User: The target is the chemotaxis protein CheW from Gluconobacter: MEKYLIFTSYDQEYAIDIGVVREIRNWTQSTIIPSSPAYVEGIINIRGTVIPLVDFCKKINLDREEAEKKAMIIVENENKTISFSVKNVLDIIDYNKYDIKSLPEVSQCDIYNFVDGIISFDERVIFRLNISFLIRDCLN

The starting minibinder: GFLERLKELLRRDPRARRLFKRLARIFSNELKGVPYDVDDDVEISVSEDDERALQVLLFIFFVIEIVVSQ

The predicted pose of the binder on its target:
Amino acid sequence: MEKYLIFTSYDQEYAIDIGVVREIRNWTQSTIIPSSPAYVEGIINIRGTVIPLVDFCKKINLDREEAEKKAMIIVENENKTISFSVKNVLDIIDYNKYDIKSLPEVSQCDIYNFVDGIISFDERVIFRLNISFLIRDCLN
Amino acid sequence: GFLERLKELLRRDPRARRLFKRLARIFSNELKGVPYDVDDDVEISVSEDDERALQVLLFIFFVIEIVVSQ
């Protein structure tokens, strides 16, 4: 059993490995950076460290606007740290990774490239993210 | 192809129809030019040239197939 943090964006549930989550905060306004990519809201200062705040909805849903942002999730992987603004953080679940259904590779797979698995139970359909890929793509 | 298989799933399984409507709302921008009806008679009208819409429908098909085939 592995642990996943569940959050929402644009009425869809997403899962990330809890091991990369460093902190969850209430959403706050960030400092805008001129000429940044559209999905970058700005920068925030977390205990003296300046990190980017990424609008998750714009990043994953191709410039869709999230009307309500209530949370920020600070994540770190391979010495790279970013924050995602999301609608809500829901819960932490235990789930057997071998029960997660992988999405087939398709020749034209640029739709939701960051979603690599489906977790389904109790009428919930949760998209598991390849968080390492997502972090790297946000920073390059 | 996959579109005929998607329509067949939608015709036979109410869970598939509910999930399709949820996912289609999420992808409403990508499906803006794609009229569909999944309540009375299953119809999805998409151009073979609308590559973005076809990718979204394919993604939706795989998600539904995973969920309802369990």
């Amino acid at each position: 059993m592995e642990k996943y943090l569940i959050f929402t964006s644009y009425d869809q549930e997403y899962a990330i490995d809890i091991g990369v989550v460093r902190e969850i905060r209430n959403w706050t306004q960030s400092t805008i950076i001129p000429s940044s990519p559209a999905y970058v809201e700005g920068i925030i200062n977390i205990r003296g460290t300046v990190i980017p705040l990424v609008d998750f909805c714009k990043k994953i849903n191709l410039d869709r606007e999230e009307a309500e942002k209530k949370a920020m999730i600070i994540v770190e992987n391979e010495n790279k740290t970013i924050s995602f603004s999301v609608k809500n953080v829901l819960d932490i679940i235990d789930y057997n990774k071998y029960d997660i259904k992988s999405l087939p590779e398709v020749s034209q797979c640029d739709i939701y490239n960051f979603v690599d698995g489906i977790i389904s139970f109790d009428e919930r359909v949760i998209f598991r993210l390849n968080i390492s890929f997502l972090i790297r793509d946000c920073l390059n | 192809g996959f579109l005929e298989r998607l329509k067949e799933l939608l015709r036979r399984d109410p869970r598939a129809r509910r999930l399709f409507k949820r996912l289609a709302r999420i992808f409403s921008n990508e499906l803006k030019g794609v009229p569909y009806d999944v309540d009375d008679d299953v119809e999805i009208s998409v151009s073979e040239d609308d590559e973005r819409a076809l990718q979204v429908l394919l993604f939706i098909f795989f998600v539904i197939e995973i969920v309802v085939s369990q």

Advisor: All structures and binding effects here are computed predictions, not measurements.

User: What if the binder has glutamine in place of Ile26, glutamate in place of Arg52 and alanine in place of Val56?

Advisor: Ile26 contacts target Gln12 and Arg64. This variant is predicted to diminish binding. Gln26 adds a hydrogen bond to target Tyr112, but Glu52 nears target Asp63, suggesting repulsion.

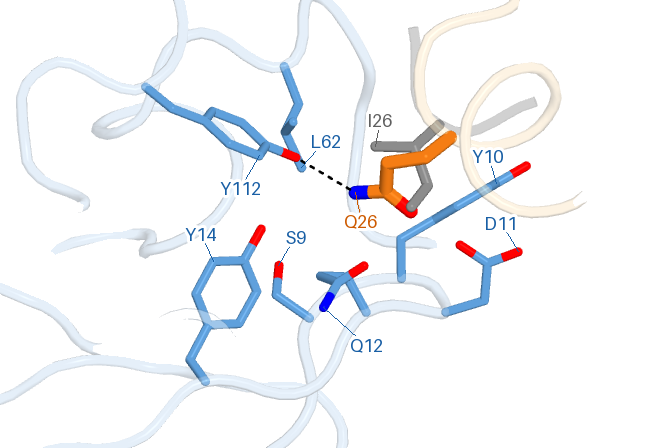
Glutamine (orange) in place of Ile26 (gray), with target Gln12 and Tyr112 (blue). These views use one predicted model apiece and draw its polar contacts as dashes; the text follows the consensus of the predictions, so the two can differ.

User: Isoleucine in place of Phe27, serine in place of Glu51 and methionine in place of Phe59?

Advisor: Both phenylalanines touch target Tyr112. Predicted binding diminishes sharply. Ile27 loses target Ile111 and Met59 trades target Leu103 for Val115; rings probably fill this hydrophobic patch better.

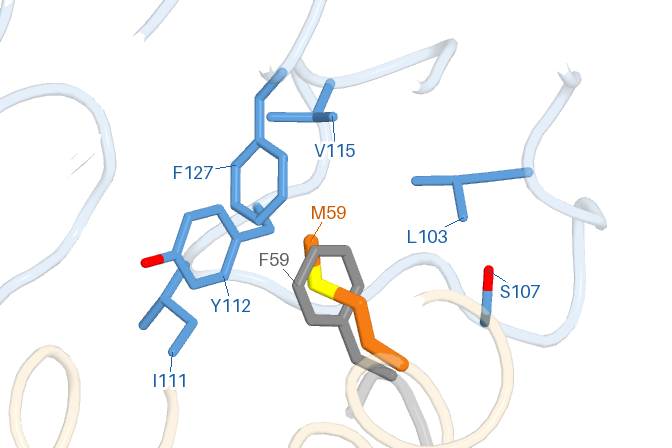
Methionine in place of Phe59, with target Leu103 and Tyr112.

User: Glutamate in place of Arg25, threonine in place of Gln55 and leucine in place of Ile66?

Advisor: Gln55 meets target Gln108; Ile66 meets target Lys101 and Ile118. These substitutions are predicted to diminish binding greatly. Thr55 shifts to target Cys109, and Leu66 trades Ile118 for target Leu103, perhaps fitting less snugly.

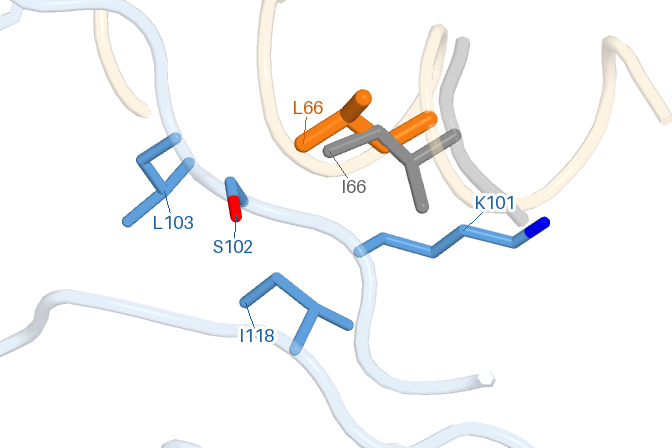
Leucine in place of Ile66, with target Lys101 and Ile118.

User: Leucine in place of Ile26, proline in place of Ser28 and glutamate in place of Arg52?

Advisor: Ser28 hydrogen-bonds to target Arg64. Binding is predicted to diminish. Leu26 gains target Tyr10 and Phe127, but proline forfeits that bond and may strain its helix.

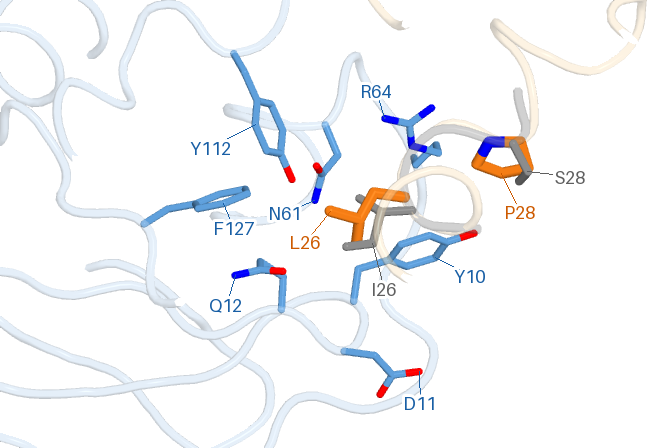
Binder substitutions Leu26 and Pro28, with target Tyr10 and Arg64.

User: Proline in place of Ser28 and Glu51, threonine in place of Phe59 and isoleucine in place of Val63?

Advisor: Phe59 and Val63 rest against target Phe127. Predicted binding diminishes steeply. No reliable arrangement emerges, possibly reflecting the lost ring or helix-breaking prolines.

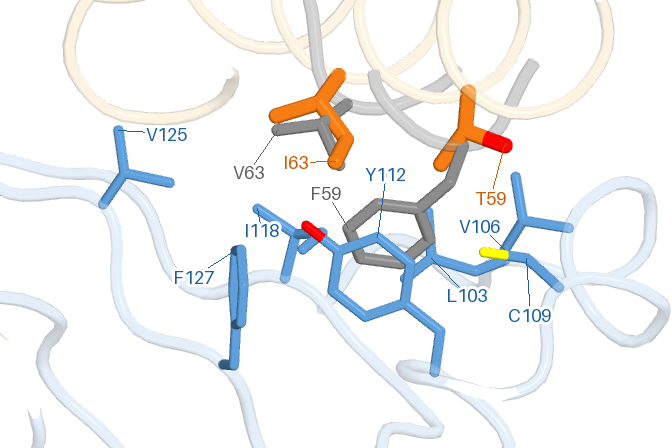
Binder substitutions Thr59 and Ile63, with target Tyr112 and Phe127.

User: Histidine in place of Glu30, arginine in place of Glu51, serine in place of Phe59 and asparagine in place of Val63?

Advisor: Phe59 covers target Leu103, Tyr112 and Phe127. This is predicted to diminish binding severely, leaving placement uncertain. Small polar groups probably suit that greasy surface poorly.

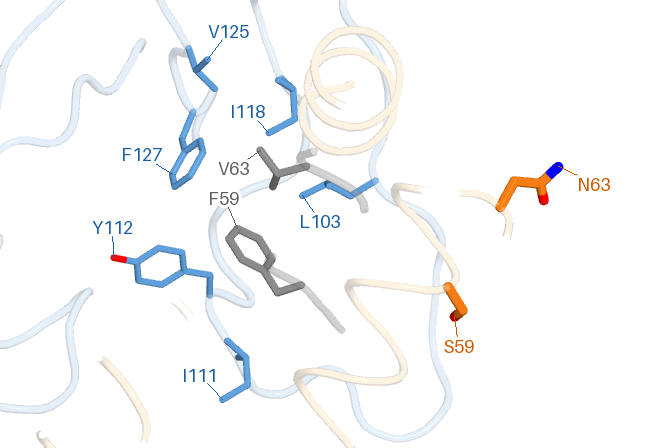
Binder substitutions Ser59 and Asn63, overlaid on the earlier pose, with target Phe127.

User: Isoleucine in place of Phe27, leucine in place of Glu51 and Arg52, and valine in place of Phe62?

Advisor: Phe62 lies against target Pro104 and Val106. Modelled binding diminishes. Val62 keeps only Pro104 and Ile27 loses target Ile111, suggesting insufficient reach.

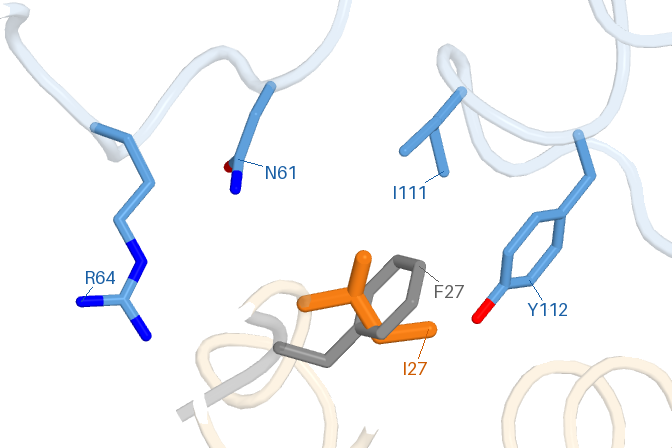
Isoleucine in place of Phe27, with target Ile111 and Tyr112.

User: Lysine in place of Arg22, arginine in place of Ser28 and histidine in place of Asn29?

Advisor: Ser28 bonds to target Arg64, which Asn29 grazes. The variant is predicted to diminish binding. Arg28 bonds to target Tyr10 instead and His29 meets target Asp63, apparently inadequate compensation.

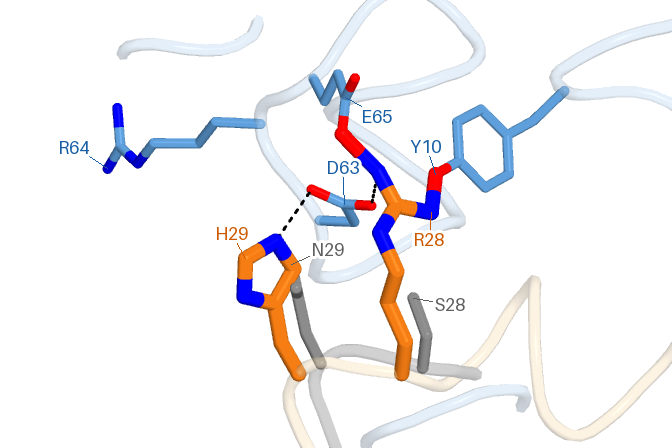
Binder substitutions Arg28 and His29, with target Tyr10 and Asp63.

User: Leucine in place of Ile26, threonine in place of Glu43 and tyrosine in place of Leu58?

Advisor: Ile26 touches target Gln12 and Leu58 target Val106. The variant is predicted to boost binding, becoming the best design so far. Leu26 adds target Tyr10 and Tyr112, while Thr43 and Tyr58 lack lasting contacts. Leucine's packing may help, though no variant isolates it.

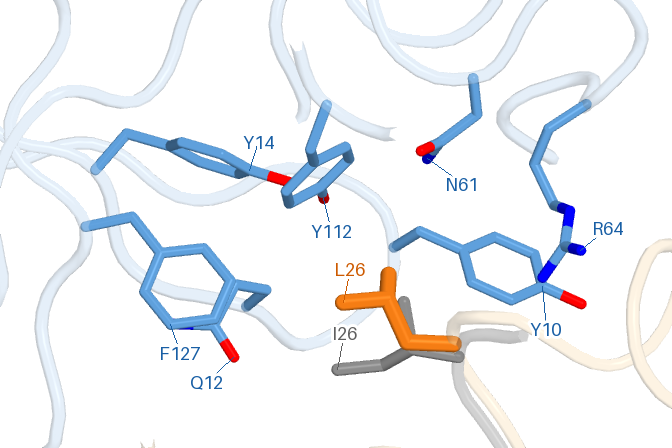
Leucine in place of Ile26, with target Tyr10 and Tyr112.

User: From there, lysine in place of Arg22, valine in place of Phe27 and isoleucine in place of Phe62?

Advisor: Phe62 spans target Ser102 to Pro104. Predicted binding diminishes. Ile62 only brushes that loop and Val27 loses target Ile111, again suggesting missing bulk.

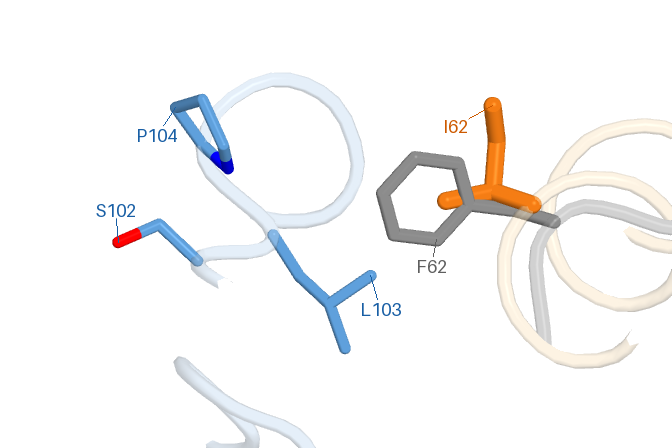
Isoleucine in place of Phe62, with target Leu103 and Pro104.

User: Glutamine in place of Leu26, glutamate in place of Arg52 and tyrosine in place of Phe62?

Advisor: Leu26 touches target Tyr10, and Arg52 target Ile111. Binding is predicted to diminish. Gln26 and Tyr62 add hydrogen bonds, but those contacts vanish, along with packing by binder Val63 and Val67, which probably matters more.

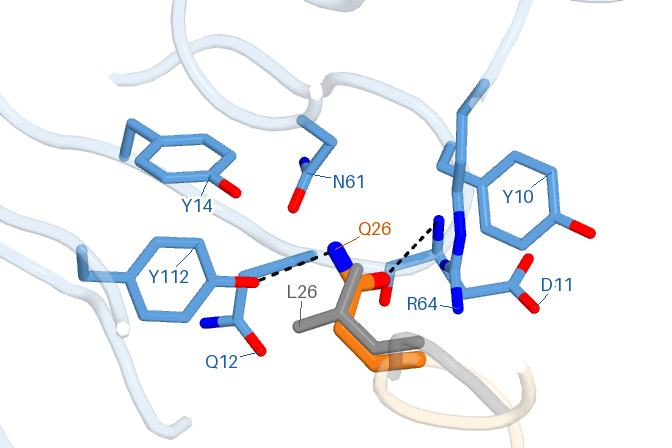
Glutamine in place of Leu26, with target Asp11 and Tyr112.

User: Aspartate in place of Leu26, glutamine in place of Asn29, serine in place of Glu30 and leucine in place of Gln55?

Advisor: Glu30 forms a salt bridge with target Arg64. Expected binding diminishes greatly. Asp26 takes over the bridge but abandons target Tyr10 and Tyr112; charge may be costly there.

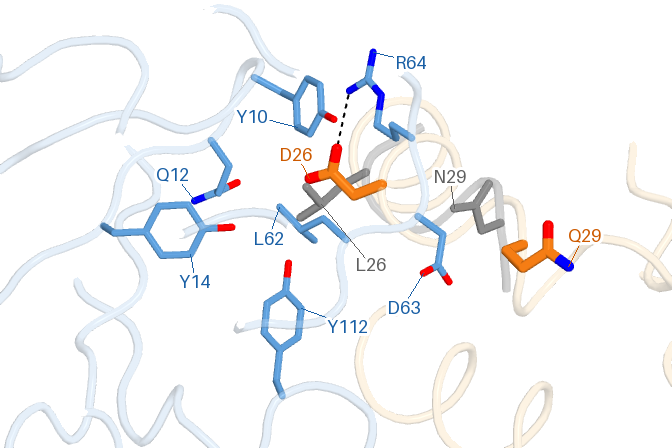
Binder substitutions Asp26 and Gln29, with target Asp63 and Arg64.

User: Lysine in place of Arg22 and Arg25, phenylalanine in place of Gln55 and serine in place of Phe59?

Advisor: Arg22 bonds to target Gln12; Phe59 covers the hydrophobic patch. This is predicted to diminish binding sharply. No dependable complex appears, plausibly because Phe59's ring is gone.

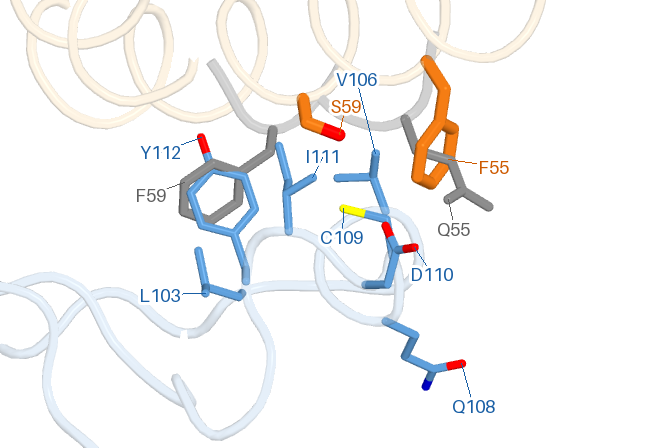
Binder substitutions Phe55 and Ser59, with target Ile111 and Tyr112.

User: Phenylalanine in place of Arg22, alanine in place of Leu23 and tyrosine in place of Ile66?

Advisor: Leu23 skims target Phe127; Ile66 contacts target Lys101 and Ile118. Predicted binding diminishes severely. The binder's position is unresolved, so contacts cannot explain why.

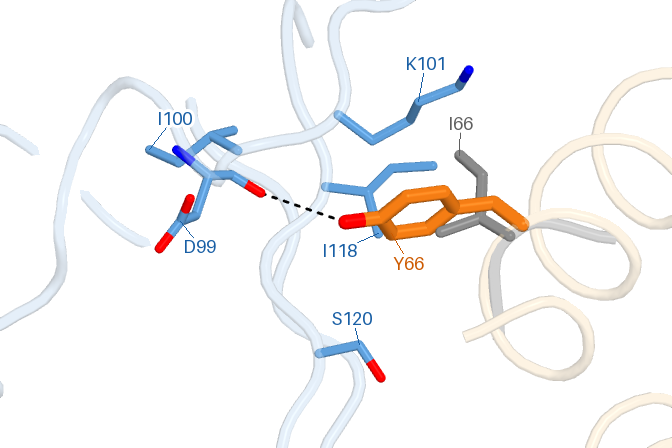
Tyrosine in place of Ile66, with target Lys101 and Ile118.

User: Tryptophan in place of Glu30, lysine in place of Arg52, glycine in place of Gln55 and isoleucine in place of Val56?

Advisor: Glu30 pairs with target Arg64; Arg52 and Val56 touch target Ile111. Together the substitutions are predicted to boost binding, and all carry forward. Trp30 and Ile56 reach target Cys109, and Gly55's backbone hydrogen-bonds to target Tyr112. Glycine may allow a closer approach while the larger residues fill space.

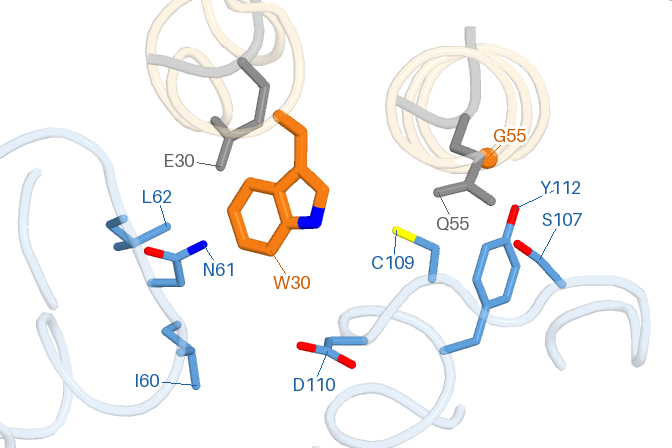
Binder substitutions Trp30 and Gly55, with target Cys109 and Tyr112.

User: Tyrosine in place of Arg25 and Leu26, leucine in place of Phe59 and threonine in place of Ile66?

Advisor: Phe59's partners now include target Val115, Ile118 and Phe127. Binding is predicted to diminish greatly. Leu59 loses those and Thr66 also loses Ile118, probably outweighing the tyrosines' new hydrogen bonds.

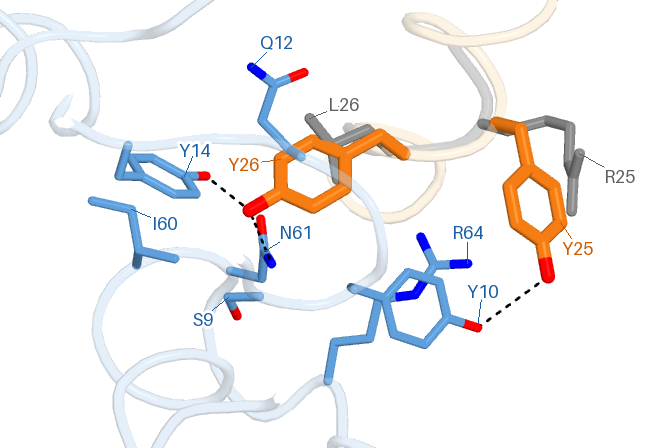
Binder substitutions Tyr25 and Tyr26, with target Tyr10 and Tyr14.

User: Glycine in place of Ser28, valine in place of Ile56, leucine in place of Tyr58 and lysine in place of Phe62?

Advisor: Ser28 bonds to target Asp63; both rings touch target Pro104. Modelled binding diminishes. The bond disappears, and Leu58 and Lys62 merely graze the target loop, which likely prefers aromatics.

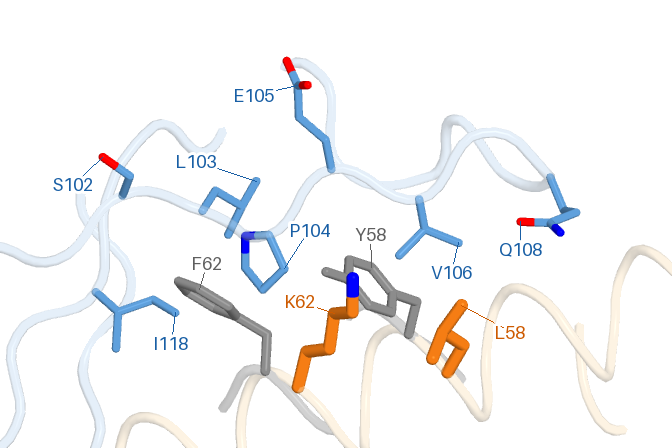
Binder substitutions Leu58 and Lys62, with target Pro104 and Val106.

User: Tryptophan in place of Gly55, serine in place of Phe62 and glutamate in place of Ile66?

Advisor: Gly55 bonds to target Tyr112; Phe62 and Ile66 share target Ile118. Predicted binding diminishes steeply. The binder repositions, with Glu66 pairing with target Lys101 and Ser62 disengaged. Crowding and lost hydrophobic packing may both contribute.

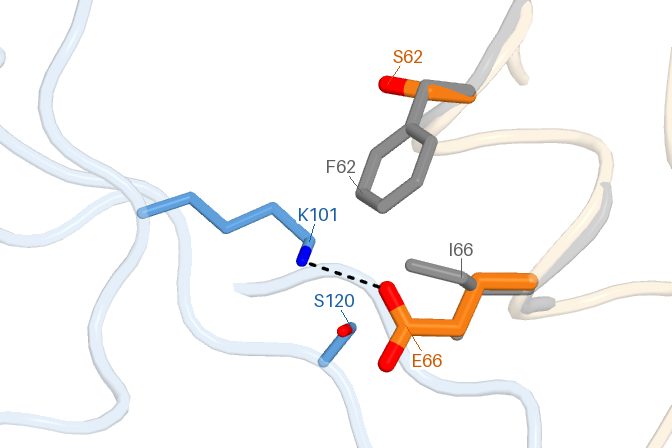
Binder substitutions Ser62 and Glu66, with the earlier binder overlaid, near target Lys101.

User: Isoleucine in place of Phe27, phenylalanine in place of Tyr58 and valine in place of Ile66?

Advisor: Phe27 contacts target Leu62, Ile111 and Phe127. This is predicted to diminish binding. Val66 keeps its partners, but Ile27 retains only Ile111, Phe58 loses target Val106 and binder Asn29 loses hydrogen bonds, suggesting a looser fit.

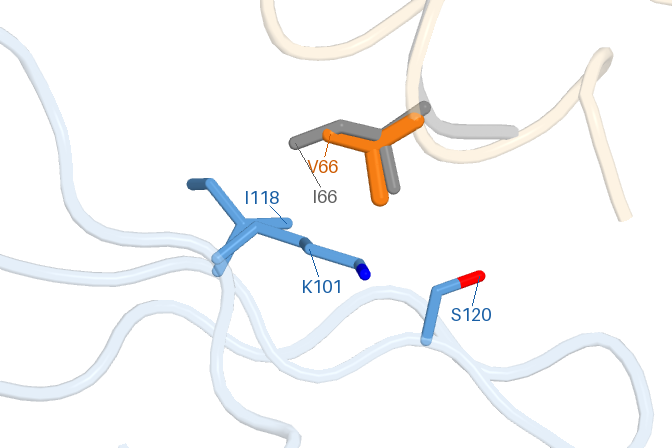
Valine in place of Ile66, with target Lys101 and Ile118.

User: Which design is best, and what does CheW want?

Advisor: The variant combining Leu26, Trp30, Thr43, Lys52, Gly55, Ile56 and Tyr58 is predicted to boost binding greatly over the start, with a confidently modelled interface: GFLERLKELLRRDPRARRLFKRLARLFSNWLKGVPYDVDDDVTISVSEDDEKALGILYFIFFVIEIVVSQ

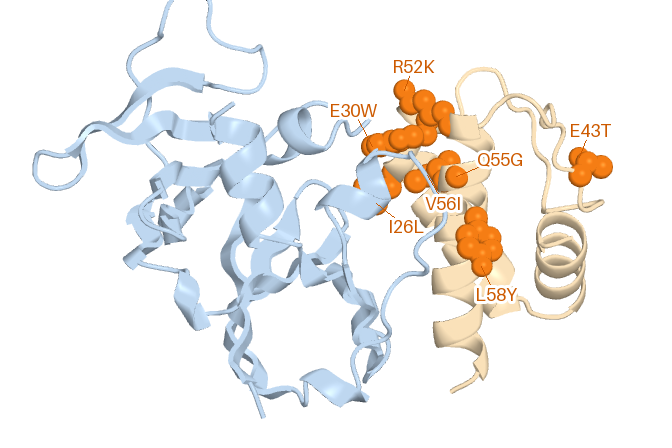
The final complex, with target pale blue, binder pale orange and substituted side chains as orange spheres.

The predictions favor an aromatic core on the binder: Phe59 against target Leu103, Tyr112 and Phe127, Phe27 against target Leu62 and Ile111, and Phe62 along target Lys101 to Pro104. Around it they favor aliphatic Leu26, Ile56, Val63 and Ile66, bulky Trp30 and tiny Gly55, with binder Arg22, Ser28, Asn29 and Gln70 supplying hydrogen bonds.

Because substitutions came in groups, individual roles remain inferences. Still, the predictions discourage shrinking the phenylalanines, trading hydrophobic packing for polar contacts, putting proline in the helices, or placing glutamate at binder position 52.